Interviewer: What surface does the binder cover?

Designer: A mostly helical face of a LysR family transcriptional regulator from Eggerthellaceae, where glutamates and arginines lie among hydrophobic side chains. The binder is a nanobody. All structures and changes in binding here are predictions, not measurements.

Interviewer: Here are the sequences, numbered straight along each chain rather than by an antibody scheme.

Target: MGFETLEVDLHIIIRNKTTDAHAPAFGRGVAQLCELVEETGSLNKACKSMGMAYSKAWRIIRNTESSLGIALLERKGAHGSVLTQEAKRLVKAYRQTVEALQETAQKALSDALEEAD

Starting nanobody: QVQLQESGGGLVQAGGSLRLSCAASGNKLSNYFVGWYRQAPGKERELVASISYGDRTYYADSVKGRFTISRDNAKNTVYLQMNSLKPEDTAVYYCAAVLPLQLTGSYNNPNAYNYWGQGTQVTVSS

Modelled complex:
Amino acid sequence: MGFETLEVDLHIIIRNKTTDAHAPAFGRGVAQLCELVEETGSLNKACKSMGMAYSKAWRIIRNTESSLGIALLERKGAHGSVLTQEAKRLVKAYRQTVEALQETAQKALSDALEEAD
Amino acid sequence: QVQLQESGGGLVQAGGSLRLSCAASGNKLSNYFVGWYRQAPGKERELVASISYGDRTYYADSVKGRFTISRDNAKNTVYLQMNSLKPEDTAVYYCAAVLPLQLTGSYNNPNAYNYWGQGTQVTVSS
């Protein structure tokens, strides 16, 4: 039995707590997209990096913005769209939250698997 | 995208010290997982130390207590302080980086890193 090769892949969702639980939320996909927009300065380049259609990326962003009540992209003239300050803060918070919890989650999984028998 | 340049390598006597620098341009290194790898002739590249954007550190068993990784965000630079050097530490040392949400495997796997420096030679004589 090979439990020793298992690890936690921790994903979180940041949602507006006043909305329906099924409403769009700031999850791993949106966070990854935003992280790449911040790095490249371009939604189009971020989409190419993820293998995601540009129109799909816009739809995901707009749905998330509507649900959170927070703008994630803003127009930068002829250069297209870049992250808002709010989006930059959310991406940073997402990364920090996952990192702070990752070691604890891995230990909890290991402890739980050792106690099962 | 981020570009990485290592410096600080050289020839040093066993028991001596060196400080390696990994200077970044094009983006803020504080947003990245950063690792120092080394590769001796005929050997596979191995992780020596890493630092997260939250300043959590990891060290290979072979260097624990002798090497210290640190970050200076104002200089956009990550350092590897190497003390009590041994001939076995002789290798080319590489700096590598990846954005945290783009890391899809173990940080111990060099294929998980997107950006690499050119390497700096460290030679420890006996």
């Amino acid at each position: 039995m090979g439990f020793e090769t298992l690890e936690v892949d921790l994903h979180i969702i940041i949602r507006n707590k006043t909305t329906d639980a099924h409403a769009p939320a700031f999850g791993r996909g949106v966070a990854q997209l935003c992280e790449l927009v911040e790095e490249t300065g371009s939604l189009n380049k971020a989409c190419k990096s993820m293998g995601m259609a540009y129109s799909k990326a816009w739809r995901i962003i707009r749905n998330t913005e509507s649900s959170l009540g927070i703008a994630l992209l803003e127009r930068k003239g002829a250069h297209g769209s870049v992250l808002t300050q709010e989006a930059k803060r959310l991406v940073k918070a997402y990364r920090q939250t996952v990192e702070a919890l990752q070691e604890t989650a891995q230990k909890a999984l290991s402890d739980a698997l050792e106690e099962a028998d | 995208q981020v570009q990485l340049q290592e410096s600080g390598g050289g020839l040093v006597q066993a028991g001596g010290s060196l400080r390696l620098s990994c200077a970044a341009s094009g983006n803020k290194l504080s947003n990245y997982f950063v690792g120092w790898y080394r590769q001796a002739p005929g050997k596979e590249r191995e992780l020596v130390a890493s630092i997260s954007y939250g300043d959590r550190t990891y060290y290979a068993d072979s260097v624990k207590g002798r090497f210290t990784i640190s970050r200076d965000n104002a200089k956009n630079t990550v350092y590897l302080q190497m003390n009590s050097l041994k001939p076995e530490d002789t290798a080319v040392y590489y700096c590598a980086a990846v954005l945290p949400l783009q890391l899809t495997g173990s940080y111990n796997n060099p294929n998980a890193y997107n950006y690499w420096g050119q390497g700096t030679q460290v030679t420890v004589s006996s």

How do they meet?

Designer: The binder's CDR1 hydrogen-bonds to target E39 and R95, while CDR2 gathers around target E99. CDR3 lies against the helix carrying target E35 and reaches across to Y94 and R95. Each step mutates the working design, meaning the best so far, and is compared with it.

Interviewer: Does Y107→P/N114→T make a better or worse predicted binder?

Designer: A better one, so it becomes the working design. Neither CDR3 position touches the target steadily, before or after, so contacts don't explain the gain. Proline may stiffen the loop, but the two mutations can't be separated.

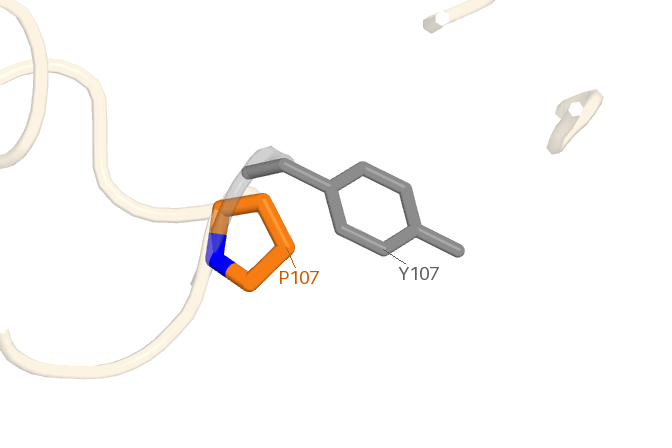
Y107→P, with no target residue near enough to draw; close-ups show old side chains in gray, new ones in orange and target residues in blue. The close-ups each come from a single predicted structure, whose polar contacts are dashed; only those that persist from model to model count as bonds in the text.

Interviewer: In the model, does Y32→M/L101→E tighten or loosen the complex?

Designer: It loosens it greatly, leaving no reliable pose. Methionine lacks the hydroxyl that binder Y32, in CDR1, offers target E39. In CDR3, glutamate puts a charge where L101 nestles against target A31, E35, Y94 and R95. Either could be responsible.

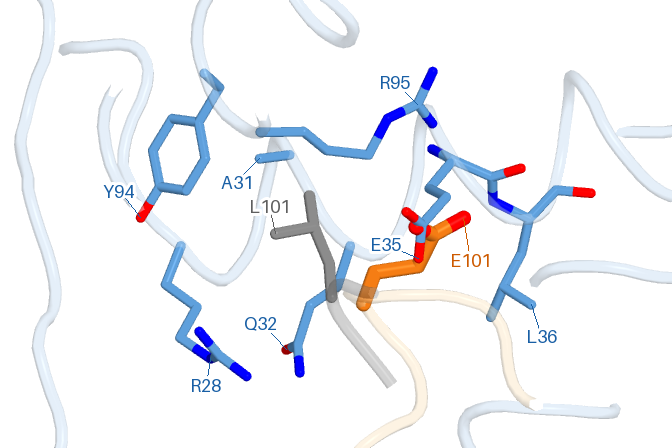
L101→E overlaid on the earlier pose, near target A31, E35, Y94 and R95.

Interviewer: Would S52→I be a predicted gain or loss for binding?

Designer: A large loss, with no dependable placement of the binder. Its S52, in CDR2, hydrogen-bonds to target E99. Isoleucine cannot, and its branched bulk probably crowds the carboxylate.

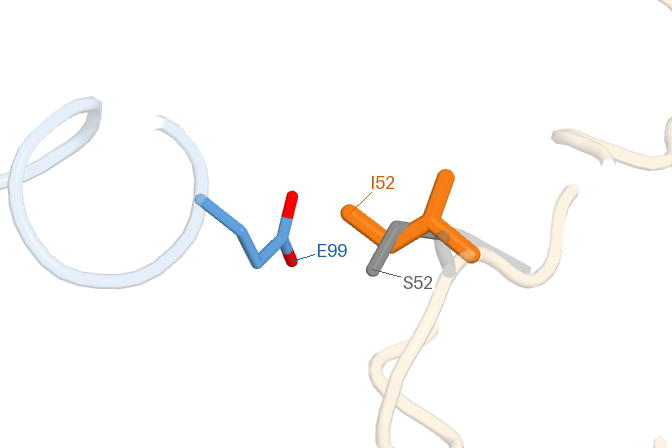
S52→I overlaid on the earlier pose, beside target E99.

Interviewer: With N27→Q/Y32→D/L99→F, is the modelled complex more or less stable?

Designer: Far less stable, and the pose is uncertain. Binder N27 only grazes target E39, but Y32 hydrogen-bonds to it, and aspartate would bring like charges together. Phenylalanine may also be too large where binder L99 rests on target E35 and E39.

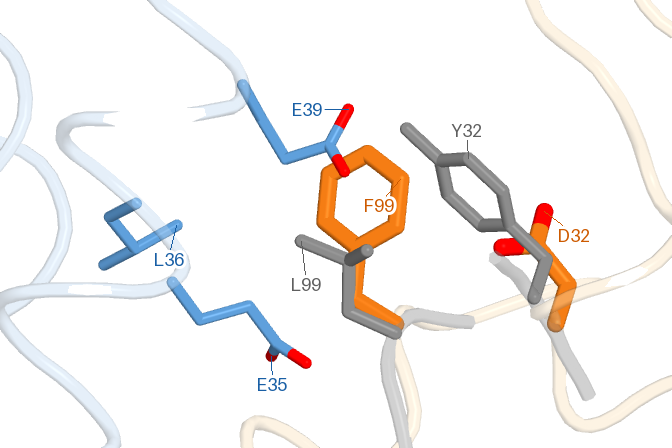
L99→F/Y32→D near target E35, L36 and E39.

Interviewer: Is the binder predicted to be better or worse with P100→L?

Designer: Worse. Both side chains at this CDR3 position pack on target R95. Binder N31 gains contact with R95, while binder R56 leaves target E103. Those shifts don't settle the cause, though leucine may be too bulky here.

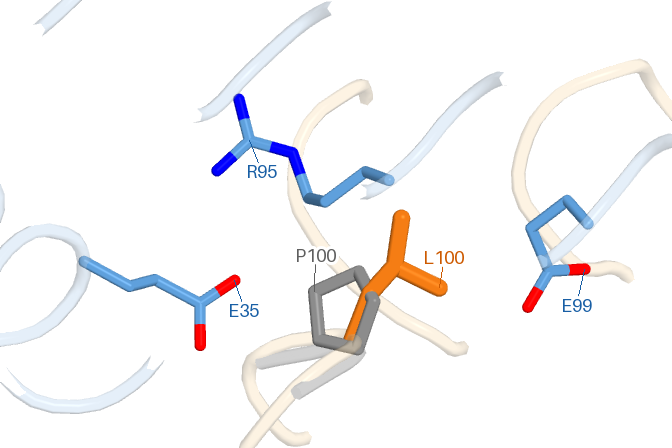
P100→L among target E35, R95 and E99.

Interviewer: Does Y32→R tighten or loosen the computed complex?

Designer: It loosens it sharply, and no convincing pose remains. Arginine looks a natural partner for target E39, yet it fails to replace the tyrosine. I infer that the rigid ring and the placement of its hydroxyl matter more than opposite charge.

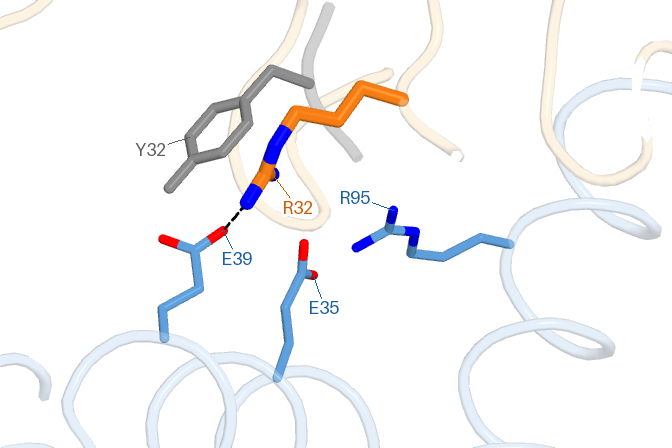
Y32→R near target E35, E39 and R95.

Interviewer: Is S52→G/G54→S/Q102→L an expected gain or loss?

Designer: A loss. In CDR2, the hydrogen bond to target E99 passes from position 52 to the new serine, and binder R56 loses its salt bridge to E99. In CDR3, leucine keeps the glutamine's packing on target L36 but gives up hydrogen bonding to E35. The lost polar contacts plausibly outweigh the new ones.

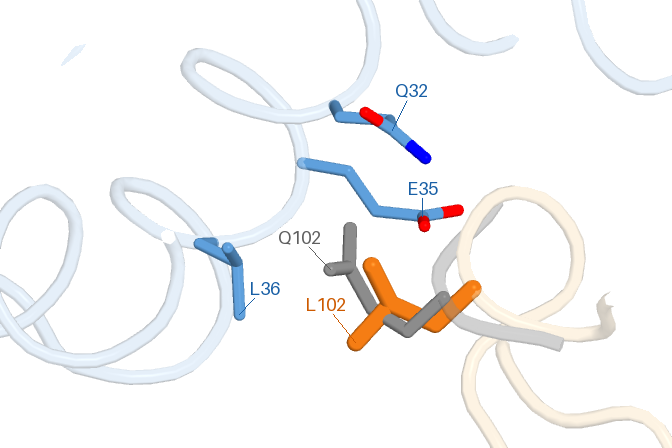
Q102→L beside target Q32, E35 and L36.

Interviewer: Would P100→E/Q102→L/S106→P make the predicted complex more or less stable?

Designer: Much less stable, with no settled pose. Glutamate at binder position 100 might pair with target R95, but target E35 and E99 are also close. Leucine again removes the amide that bonds to E35, and proline constrains the loop where binder S106 skims target E7.

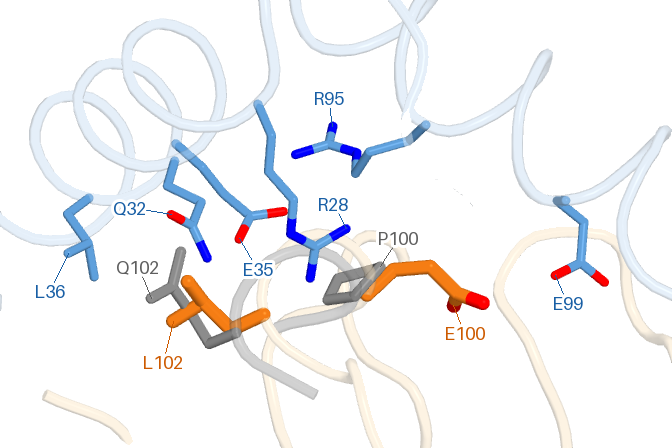
Q102→L/P100→E overlaid on the earlier pose, near target E35, L36, R95 and E99.

Interviewer: Does Q102→L/T104→G/S106→P give a better or worse binder in the model?

Designer: A far worse one, without a trustworthy pose. Binder T104 has no lasting target contact to lose. The other two mutations recur from the previous step, which casts suspicion on them without showing which matters.

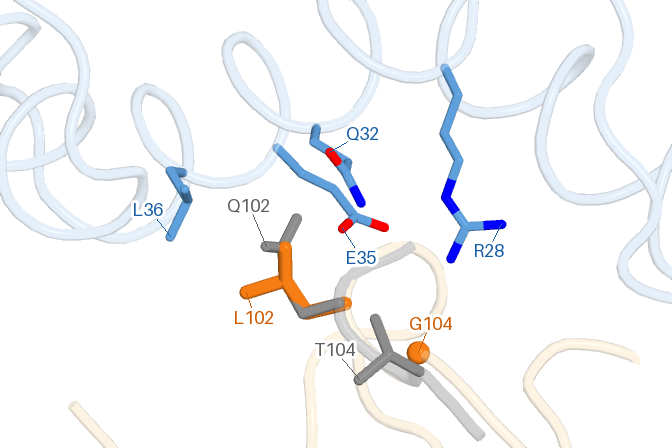
Q102→L/T104→G near target R28, Q32, E35 and L36.

Interviewer: Is Y32→K/L99→K/L101→K predicted to tighten or loosen the complex?

Designer: To loosen it severely, with no clear docking. Lysines might seem suited to target E35 and E39, but they replace the tyrosine's hydrogen bond and the leucines' packing. Even this acidic patch appears to need shape and hydrophobic contact.

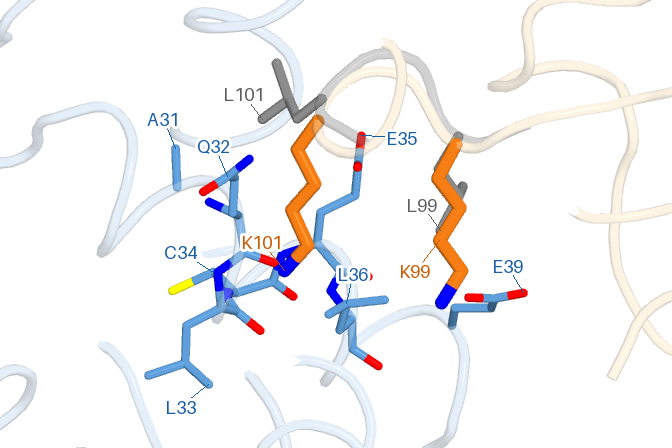
L101→K/L99→K overlaid on the earlier pose, near target A31, Q32, E35 and E39.

Interviewer: Would Y53→H/P100→A/T104→G be a computed gain or loss?

Designer: A gain, and all three enter the working design. In CDR2, histidine packs on target R95 and E99, where tyrosine covered R95 and Q96. Alanine keeps proline's contact with R95, and glycine brushes target R28. Binder N31 gains a hydrogen bond to R95, while binder Y115 loses its bond to target E39. Smaller residues may let CDR3 settle differently, but no single mutation can take the credit.

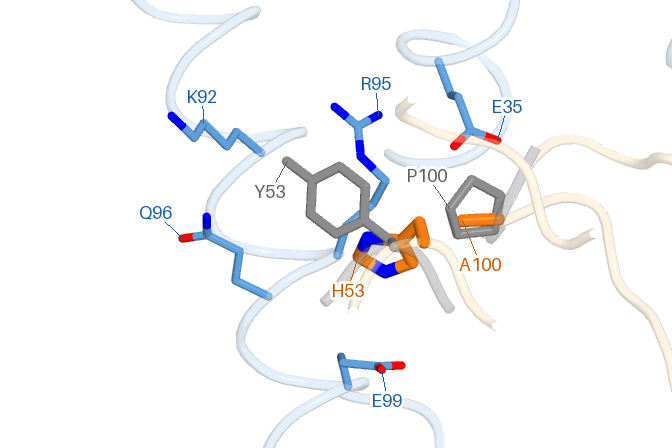
Y53→H/P100→A near target R95, Q96 and E99.

Interviewer: With A100→E/Q102→V, is the complex expected to be more or less stable?

Designer: Far less stable, and its pose is undetermined. Glutamate again brings charge and bulk where binder alanine meets target R95. Valine cannot reproduce the hydrogen bonds from binder Q102 to target E35 and the backbone of target Q32.

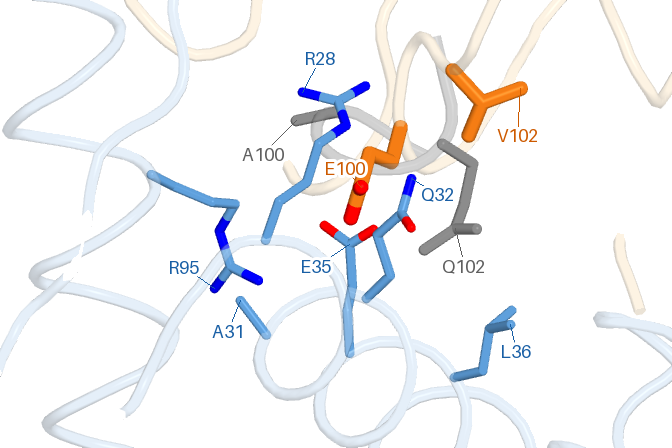
Q102→V/A100→E overlaid on the earlier pose, near target Q32, E35, L36 and R95.

Interviewer: Is Y32→N/S106→K a better or worse predicted binder?

Designer: Much worse, with no credible pose. Binder Y32 now packs on target E39 as well as bonding to it, and asparagine is probably too short to do both. Binder S106 hardly reaches target E7, though the lysine could contribute to the loss.

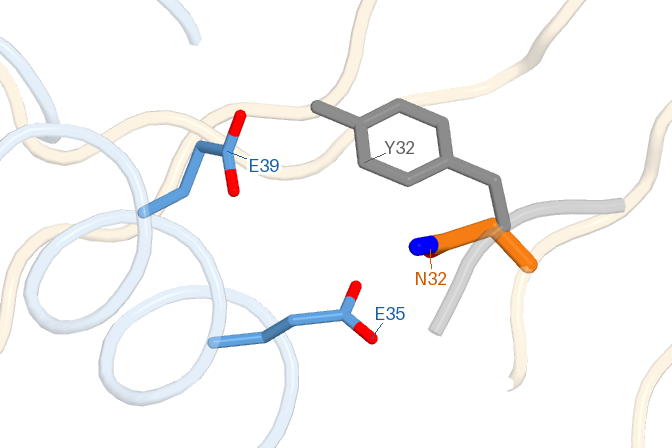
Y32→N overlaid on the earlier pose, near target E35 and E39.

Interviewer: In the model, does H53→Y tighten or loosen the complex?

Designer: It tightens it, and the working design takes the tyrosine back. The larger ring keeps the packing on target R95 and E99, and adds a hydrogen bond to the backbone of R95, probably through its longer reach. This suggests that the earlier gain came from P100→A, T104→G or both, despite the histidine.

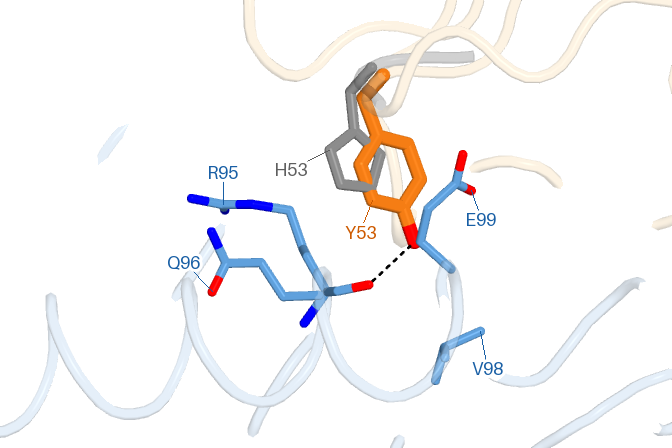
H53→Y beside target R95, Q96, V98 and E99.

Interviewer: Would F33→Y/G54→S/L103→R be a predicted gain or loss?

Designer: A loss. The new CDR1 tyrosine only skirts target E99, and serine replaces glycine's backbone bond to E99 with a side-chain bond. Arginine in CDR3 loses leucine's faint touch on target R28. Binder Y53 actually gains hydrogen bonds, so the contacts give no clear explanation.

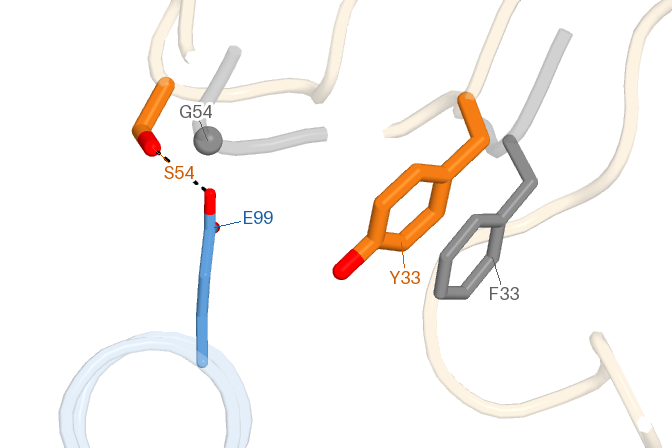
G54→S/F33→Y beside target E99.

Interviewer: With L101→E alone, is the modelled complex more or less stable?

Designer: Far less stable, with no reliable pose. Binder L101 packs between target A31, E35, Y94 and R95, while its backbone bonds to target Q32 and E35. Burying a charge there is probably costly, which also fits the earlier lysine variant.

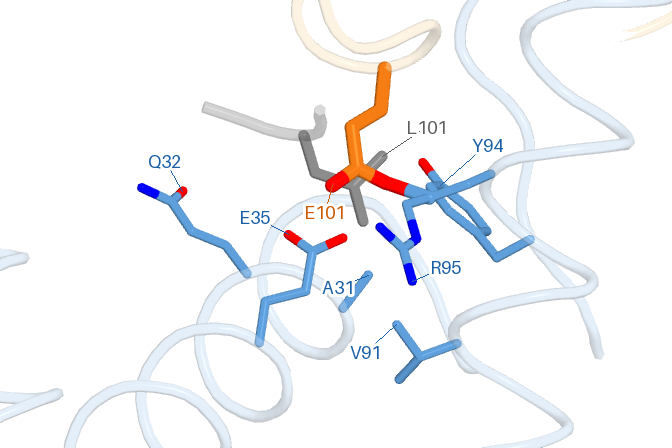
L101→E among target A31, E35, Y94 and R95.

Interviewer: Does N31→K/G54→A make the predicted binder better or worse?

Designer: Far worse. Binder N31, in CDR1, hydrogen-bonds to and packs on target R95. Lysine abandons that like-charged partner and scarcely reaches target E38 and E39. Alanine packs on target E99 but loses glycine's backbone bond. Either loss could matter.

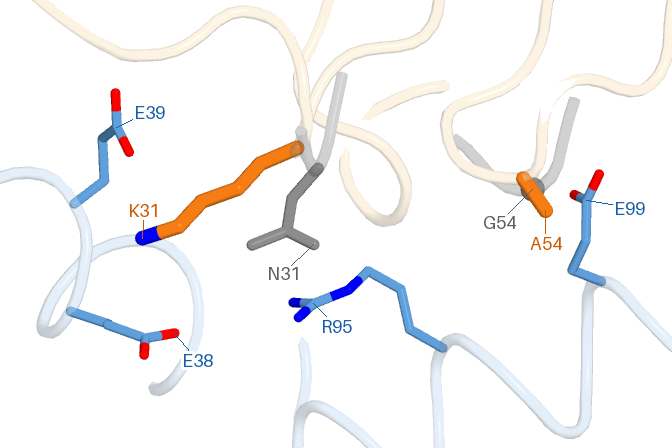
N31→K/G54→A near target E38, E39, R95 and E99.

Interviewer: Which design is best overall?

Designer: The one carrying P100→A/T104→G/Y107→P/N114→T, all in CDR3. It is predicted to bind far better than the start, with moderate confidence in the interface.

Final nanobody: QVQLQESGGGLVQAGGSLRLSCAASGNKLSNYFVGWYRQAPGKERELVASISYGDRTYYADSVKGRFTISRDNAKNTVYLQMNSLKPEDTAVYYCAAVLALQLGGSPNNPNAYTYWGQGTQVTVSS

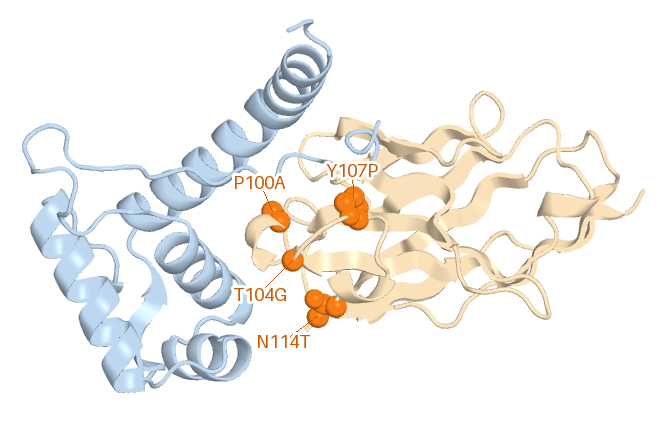
The final complex, with the target pale blue, the binder pale orange and side chains that differ from the start as orange spheres.

Interviewer: What does this target want from a binder?

Designer: The predictions favor hydrophobic binder L101 between the target helices, tyrosine at binder 32 for target E39, a small hydrogen-bonding serine at 52 for target E99, and tyrosine over histidine at 53 against target R95. Single mutations support each of these, and also argue against leucine at binder 100, where compact alanine serves in the best design.

With less certainty, they favor keeping the binder's N31 amide on target R95, its Q102 amide on target E35, its L99 packed on target E35 and E39, and its G54 backbone and R56 charge at target E99. Avoid trading these fitted side chains for charges simply because an opposite charge lies nearby. The predicted gains come with CDR3 changes that leave those main contacts in place.